The target is the alpha/beta fold hydrolase from Buchnera aphidicola.

Target sequence: MGGLIASKIALLYPKKIRGIISVSSSPCFIMHRNWPGISKNTLSKFYDQLILNYNKTIENFIAMQIINSKCVTQEIQTLKNLITSQPSPKISTLKKGLDLLYSSDLRKEIVKLKVPFLRIYGALDKLVPKEISNLLDQKWPKTQSVIIEHSAHTPFISNKYEFCTIILEFSKYLKILKK

Starting binder sequence: SDEEYIVVEFPFGGSFTFDPLDDSFHISFDDDDDEELTFDEAPDFIESFARRANSEAGLILFILVLYLFSESS

A model of the two together, with the target as the first chain:
Amino acid sequence: MGGLIASKIALLYPKKIRGIISVSSSPCFIMHRNWPGISKNTLSKFYDQLILNYNKTIENFIAMQIINSKCVTQEIQTLKNLITSQPSPKISTLKKGLDLLYSSDLRKEIVKLKVPFLRIYGALDKLVPKEISNLLDQKWPKTQSVIIEHSAHTPFISNKYEFCTIILEFSKYLKILKK
Amino acid sequence: SDEEYIVVEFPFGGSFTFDPLDDSFHISFDDDDDEELTFDEAPDFIESFARRANSEAGLILFILVLYLFSESS
């Protein structure tokens, strides 16, 4: 499902959507030349561990928490709660999700969007590094971006009031443009 | 109505729409009931939605984020 489905809809039906706000998303999660992302080797190691023993792998990832930062510690606890509140997925589901991450590259498509677009990132996000925002500012200069300095992948939980303020300000901006 | 709404896309695979023309959120989720919220109510509602979200794509991304934190020690 990822953060690009509404972006695809806007490319097909731009007059239905007044604006898009993407949160902690990337048009391409995989590392490429001059594009920060996950290496294919890292993703392969991740998959191999999960299919071997899902529950043990989750426990190991949690146990290897980063001790260096309280902000990162809060994010890890949030991730633990989000993950453990759900049943173990089937291996086929894991494979389909990882294949989608492997194959998804919308870098050429997203720059064609004409609808107002706000990109929100957490400065500490390991999956969507903030350097992605800098590259997209250059490659897609008509969009707006906000980096939330003390958040990682879930700013809508860790910094929910700042997150909603950002959404409201974008909404007000779009209201002015309509008039 | 589908005309002139804002779409917010979340990394856990969910989204909602709202109308920017008044002081309240009229939030609609893909397969959920519509909710009318004030801006004061939205942060707690969005957090609650995110914690309850049960998307297979979102789950894989959350686990991947956890893995990446565990490797950056």

All structures and outcomes here were predicted by computation and scored at the binding interface, not measured.

## Mutant 1

Two substitutions fell in the binder's first strand: Val7 to Ala and Glu9 to Val. Val7 had touched target Ala6 and Ile17, while Glu9 had hydrogen-bonded to the backbone of target Ile5, Ala6 and Ser7. The mutant was inferior by the score, so the starting design remained the current lead. Backbone pairing with the target's strand survived, but Ala7 lost target Ala6 and Val9 made no side-chain hydrogen bonds. The shorter side chains may have filled this area less well.

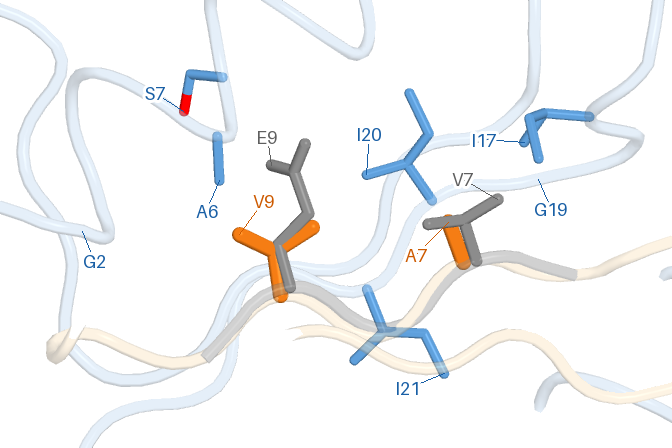
Binder Glu9 to Val and Val7 to Ala near target Ala6, Ser7 and Ile17, with old side chains gray, new ones orange and target residues blue. Throughout, dashed lines are the polar contacts of just the one model drawn; the discussion ignores those that don't recur across predictions.

## Mutant 2

Binder Pro20 to Gln changed a second-strand residue touching target Ser171. In the second helix, Leu59 to Arg changed one against target Ile83, Gln86 and Pro89. Superior by the score, this mutant became the current lead. Gln20 hydrogen-bonded to target Ser171 and reached Leu168 and Lys172, while Arg59 bonded to the backbone of target Gln86 and Pro87. Long polar side chains can both pack and donate hydrogen bonds, so either could have helped.

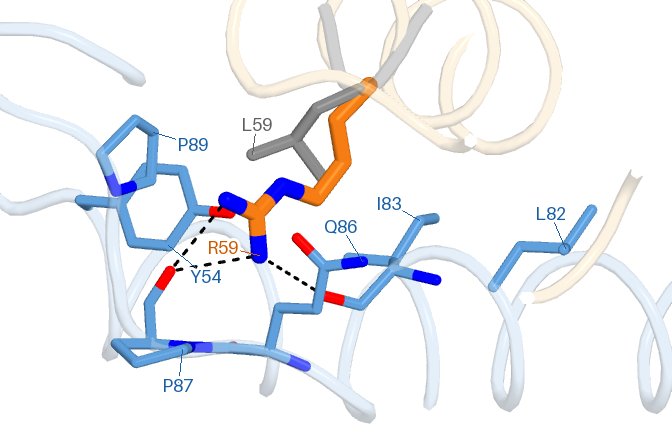
Binder Leu59 to Arg beside target Ile83, Gln86 and Pro87.

## Mutant 3

Ala50 to Thr altered the binder's first helix next to target Phe156. Ile63 to Glu altered its second, among target Phe46, Tyr54, Ile58, Phe61 and Ile83. The score rated the pair inferior. Thr50 kept its neighbor; Glu63 hydrogen-bonded to target Tyr54 but lost both phenylalanines. One hydrogen bond probably could not offset placing a charge in a hydrophobic pocket.

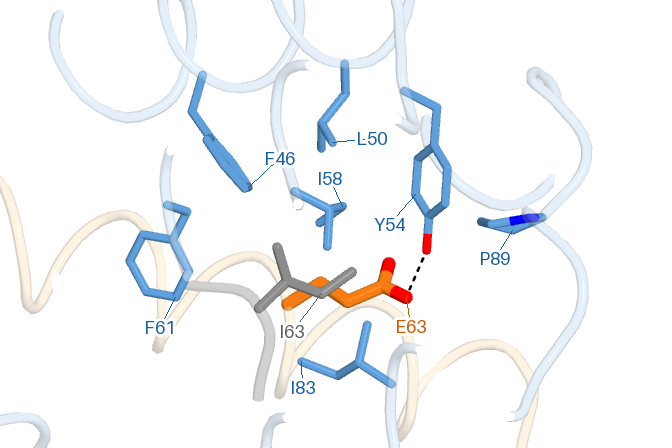
Binder Ile63 to Glu among target Phe46, Tyr54, Ile58 and Phe61.

## Mutant 4

The binder's second helix received Ile60 to Ala and Ser70 to Met. Ile60 had rested on target Leu94, Gly97 and Leu98, and Ser70 had only grazed the target around Met64. The mutant scored level with the current lead, which was retained. Ala60 touched target Pro89, Thr93 and Leu94, and Met70 met target Phe61, perhaps making up for the lost bulk.

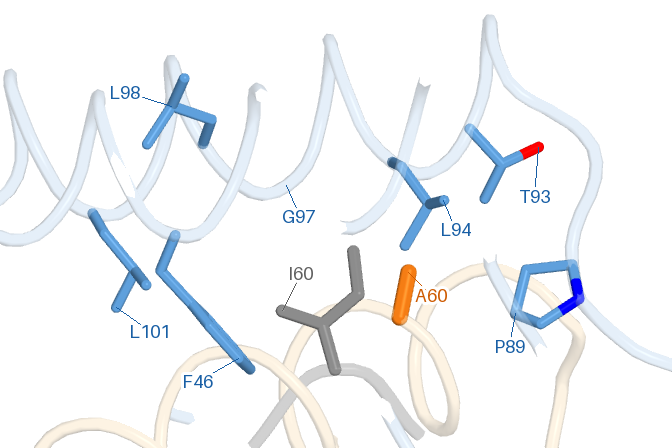
Binder Ile60 to Ala near target Pro89, Thr93, Leu94 and Leu98.

## Mutant 5

Binder Phe10 to His replaced a first-strand contact with target Phe156. Asn54 to Met replaced a loop residue hydrogen-bonded to target Leu82 and Gln86. The score showed little difference, and neither was kept. His10 hydrogen-bonded to target His153, while Met54 lay against target Leu82 and Ile83. Opposite exchanges of polar and nonpolar contacts may have balanced out.

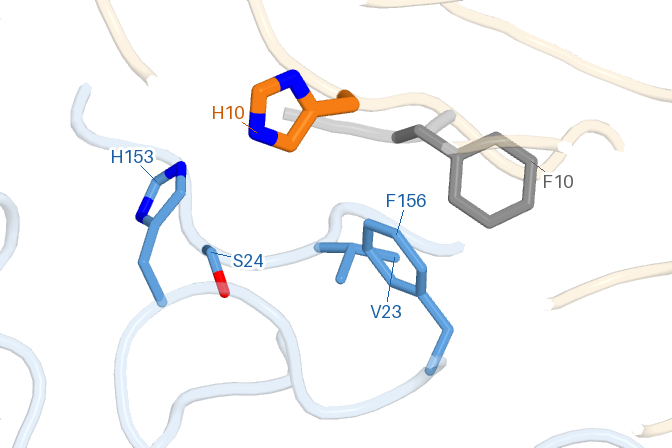
Binder Phe10 to His near target His153 and Phe156.

## Mutant 6

Glu3 to Arg changed a binder loop residue that skimmed target Lys16, and Phe10 to Val changed the partner of target Phe156. This combination proved inferior by the score. Both new residues kept those neighbors, so their contacts did not explain the decline. Valine may have been too small, or arginine unwelcome beside a lysine.

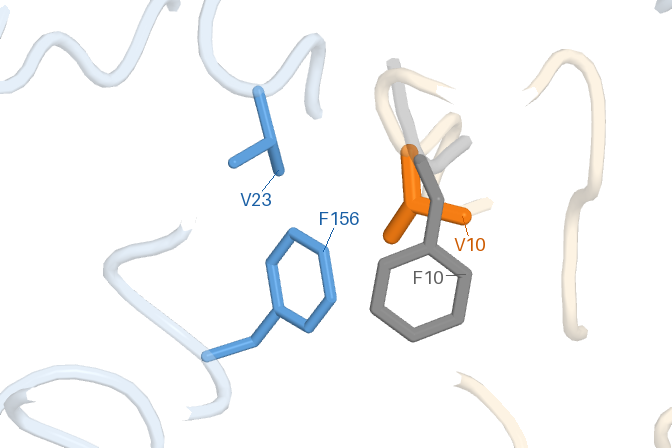
Binder Phe10 to Val near target Val23 and Phe156.

## Mutant 7

Binder Val7 to Trp enlarged a residue touching target Ile17. Phe69 to Asn removed a second-helix ring from target Ile76, Leu79, Lys126 and Ala152. The result was comparable by the score, and the current lead stood. Trp7 added target Ala6 and Ile9, whereas Asn69 touched only target Gln65. A gain on the strand may have masked a loss on the helix.

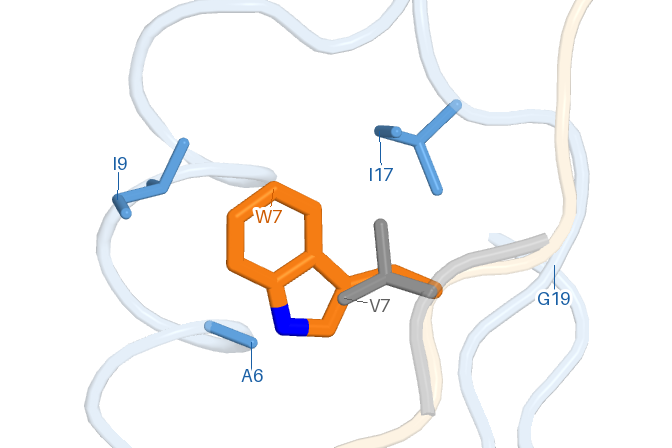
Binder Val7 to Trp near target Ala6, Ile9 and Ile17.

## Mutant 8

The binder's first strand took Tyr5 to Trp and Phe10 to Leu. Tyr5 had made backbone hydrogen bonds with target Lys16 and Arg18, and Phe10 had touched target Phe156. The mutant was superior by the score and took over as the current lead. Trp5 kept only the pairing with target Arg18, while Leu10 touched target Val23 as well as Phe156. Leucine may have fitted between them better than a rigid ring, although its effect was not isolated.

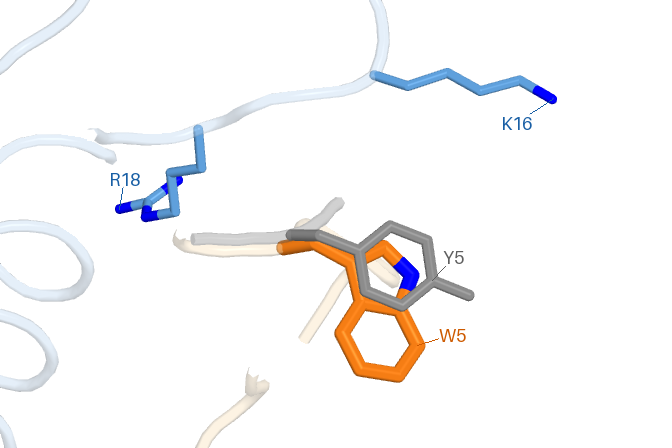
Binder Tyr5 to Trp beside target Lys16 and Arg18.

## Mutant 9

Along the binder's second helix came Leu61 to Met and Glu71 to Tyr. Leu61 had nestled against target Leu101 and Leu127; Glu71 had brushed target Met64. The score hardly moved, so both were set aside. Met61 added target Met1 and Phe29 to the two leucines, and Tyr71 reached target Phe61. Methionine apparently served as well as leucine, with no clear benefit from the extra contacts.

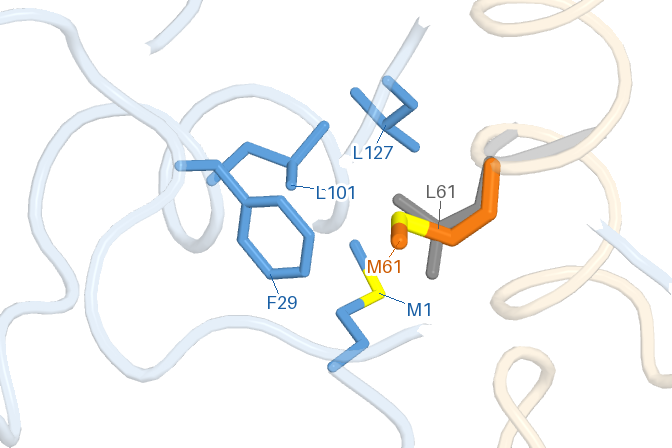
Binder Leu61 to Met among target Met1, Phe29, Leu101 and Leu127.

## Mutant 10

Binder Ile46 to Leu affected a first-helix residue loosely neighboring target Phe156, Phe163, Cys164 and Ile167. Leu61 to Val shortened the partner of target Leu101 and Leu127. By the score, this mutant was far inferior. Leu46 remained peripheral, while Val61 lost target Leu101 and scarcely reached Leu127. Valine was the likelier cause, since it is shorter than leucine or methionine and its branching near the backbone suits helices poorly.

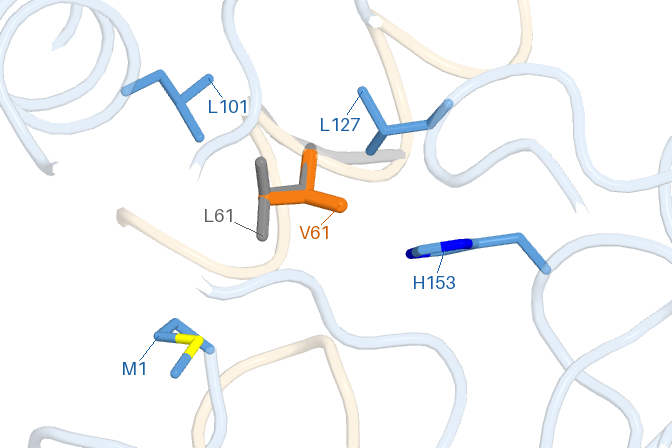
Binder Leu61 to Val near target Leu101, Leu127 and His153.

## Mutant 11

Binder Glu3 to Ser, at a position with no consistent target contact, accompanied Val7 to Ala, next to target Ile17. The mutant tied with the current lead by the score and was not adopted. Ser3 grazed target Lys16 and Arg18, and Ala7 kept both target Ile17 and the strand pairing. This tolerance of alanine suggested that Glu9 to Val had been the costlier substitution in mutant 1.

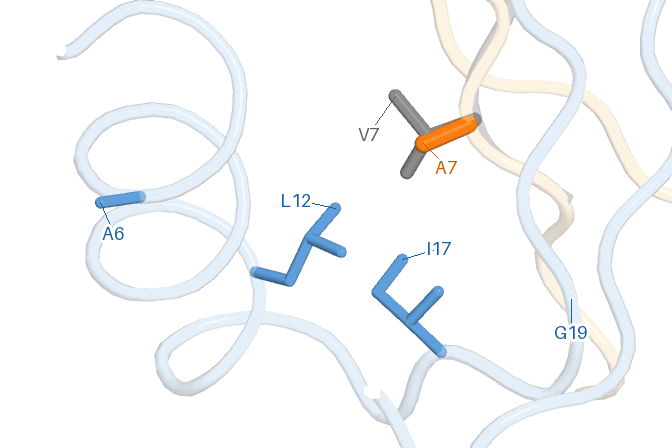
Binder Val7 to Ala near target Ala6, Ile17 and Gly19.

## Mutant 12

Glu4 to Asp shortened a binder loop residue salt-bridged to target Arg18 and Lys178. Phe69 to Arg replaced the ring against target Val72, Ile76, Leu79, Lys126 and Ala152. No clear change in score followed, and the current lead stayed. Asp4 lost both salt bridges, but Arg69 formed one with target Glu75 and hydrogen-bonded to target Gln65. The surroundings of position 69 seemed to offer polar alternatives to hydrophobic packing.

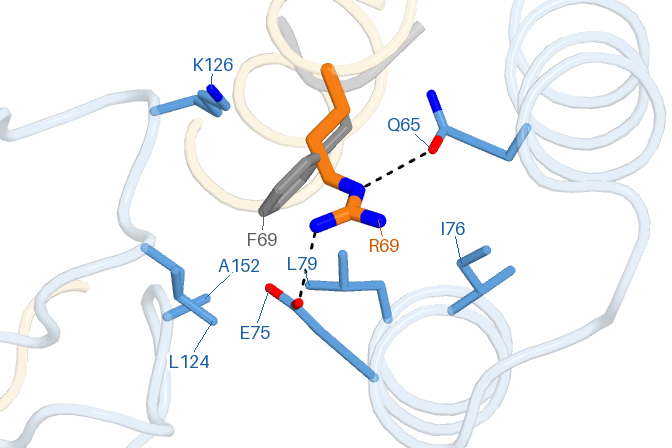
Binder Phe69 to Arg near target Gln65, Glu75 and Lys126.

## Mutant 13

Binder Arg51 to Leu changed a first-helix residue lying against target Leu82 and Ile157. It came with Leu61 to Met, beside target Leu101 and Leu127. The pair came out inferior by the score. Met61 kept those leucines and added target Phe29, but Leu51 touched only target Thr78. Since Met61 had been tolerated in mutant 9, the loss of arginine's long reach was the more probable cause.

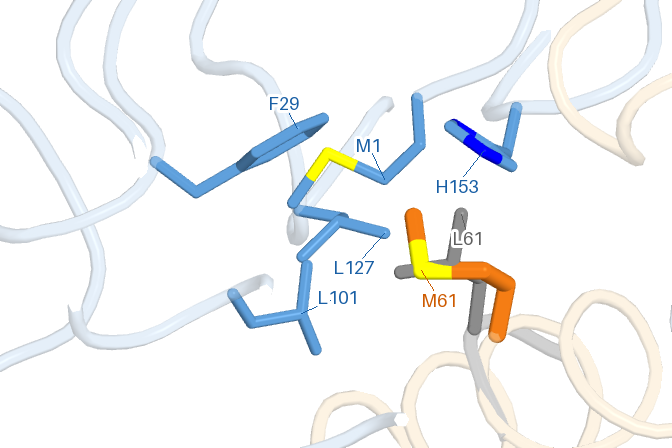
Binder Leu61 to Met near target Phe29, Leu101 and Leu127.

## Mutant 14

Phe16 to Ile altered the binder's second strand at target Ile167, and Ile63 to Trp altered its second helix at the pocket around target Phe46. The score was essentially unchanged, and neither was carried forward. Ile16 had no lasting target contact, while Trp63 retained target Phe46, Tyr54, Ile58 and Ile83 but lost Phe61. The pocket appeared to accommodate a larger hydrophobic residue.

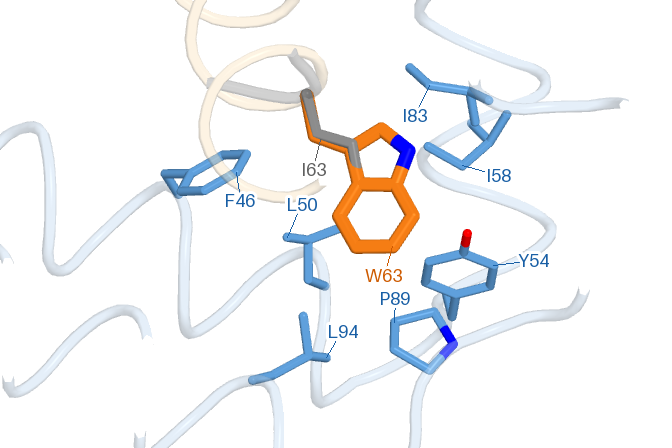
Binder Ile63 to Trp among target Phe46, Tyr54, Ile58 and Ile83.

## Mutant 15

Binder Asp2 to Ala, in a loop just reaching target Lys178, was paired with Ile63 to Val in the same hydrophobic pocket. The score again stayed level, leaving the current lead in place. Ala2 lost its faint contact, and Val63 kept every pocket neighbor except target Tyr54. With valine and tryptophan both tolerated, hydrophobicity seemed to matter more than size here.

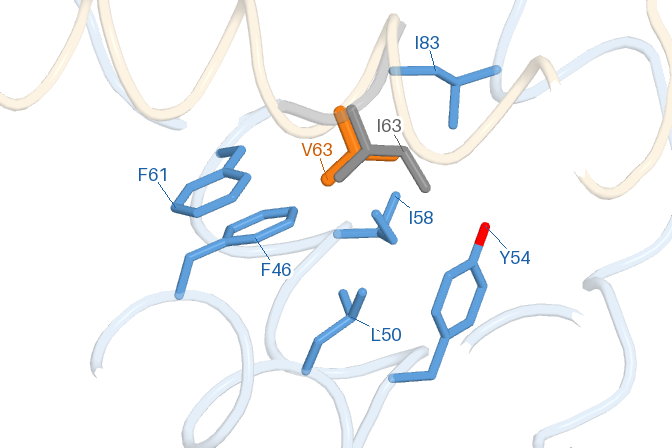
Binder Ile63 to Val among target Phe46, Ile58, Phe61 and Ile83.

## Mutant 16

Binder Phe16 to Tyr added a hydroxyl near target Ile167. Leu64 to Val shortened a second-helix residue surrounded by target Ile38, Leu43, Phe46 and Leu127. The score placed this mutant far below the current lead. Tyr16 made only glancing contacts, and Val64 kept target Phe46 alone. Losing contact at position 16 had been tolerated in mutant 14, so an underfilled pocket at position 64 was the stronger suspect.

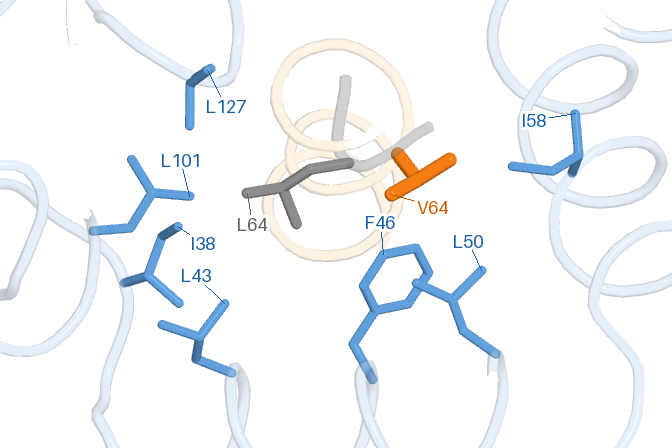
Binder Leu64 to Val near target Ile38, Leu43, Phe46 and Leu127.

## Mutant 17

Ala42 to Met lengthened a binder first-helix residue at the edge of target Cys164. Arg59 to Asp replaced one touching target Ile83 and Gln86 and hydrogen-bonded to the backbone of Pro87. This mutant was inferior by the score. Met42 reached target Ile167, but Asp59 held no stable contact. Short and unable to donate side-chain hydrogen bonds, aspartate probably suited this target loop poorly.

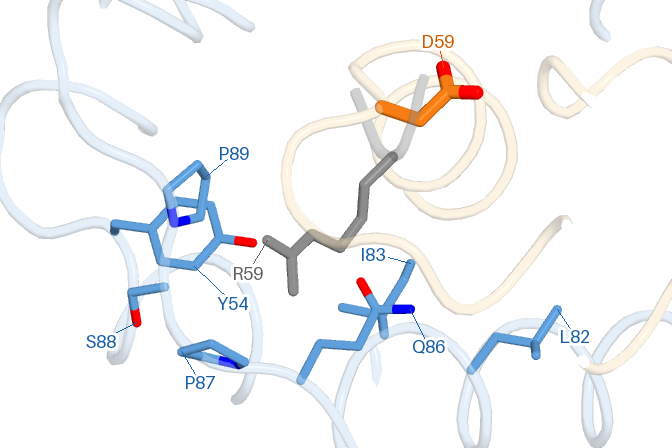
Binder Arg59 to Asp near target Ile83, Gln86 and Pro87.

## Mutant 18

Binder Val7 to Ile, beside target Ile17, joined Glu9 to Lys. Glu9 had touched target Gly2, Gly3 and Ala6, hydrogen-bonding to the backbone of the last. The mutant matched the current lead by the score without replacing it. Ile7 added target Ile20; Lys9 lost the glycines and the side-chain hydrogen bond but kept the strand pairing. Negative charge therefore seemed dispensable, and valine's shape may have been the problem in mutant 1.

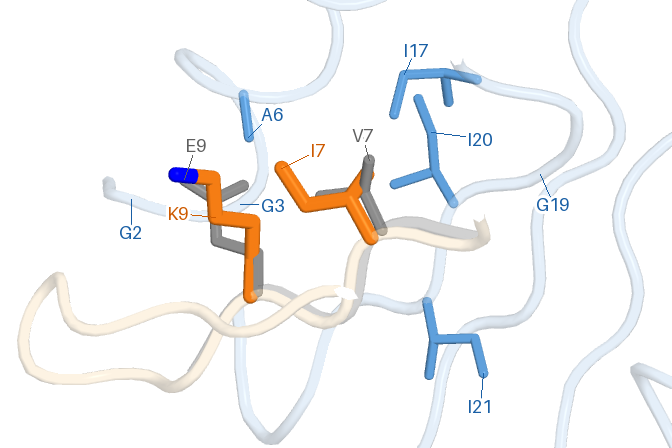
Binder Glu9 to Lys and Val7 to Ile near target Ala6, Ile17 and Ile20.

## What the predictions favor

The best design was mutant 8, which carried Tyr5 to Trp, Phe10 to Leu, Pro20 to Gln and Leu59 to Arg. It was superior to the start by the score, and its interface was predicted with confidence.

Final binder sequence: SDEEWIVVELPFGGSFTFDQLDDSFHISFDDDDDEELTFDEAPDFIESFARRANSEAGRILFILVLYLFSESS

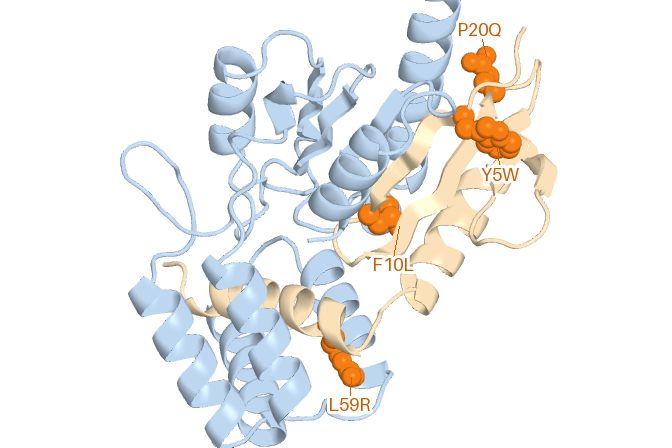
The final complex, with the target pale blue, the binder pale orange and side chains that differ from the start as orange spheres.

Substitutions always came in pairs, so preferences at single positions remain inferences. The predictions favor a binder strand whose positions 5, 7 and 9 pair through the backbone with the target between Arg18 and Val23. Position 7 accepted hydrophobic side chains from alanine to tryptophan, position 9 seemed to prefer a long one, and the best design had leucine at 10.

The binder's second helix carried much of the modelled hydrophobic interface. The predictions favor leucine or methionine at 61 against target Leu101 and Leu127, a hydrophobic residue at 63, and leucine at 64 near target Phe46. Around that core they favor long polar side chains: binder Gln20 at target Ser171, binder Arg51 across target Leu82 and Ile157, and binder Arg59 at the backbone of target Pro87.

The main things to avoid for predicted binding are valine at binder positions 61 and 64, each present in one of the two largest declines, followed by acidic residues at 59 or 63, leucine at 51, and possibly valine at 9 or 10.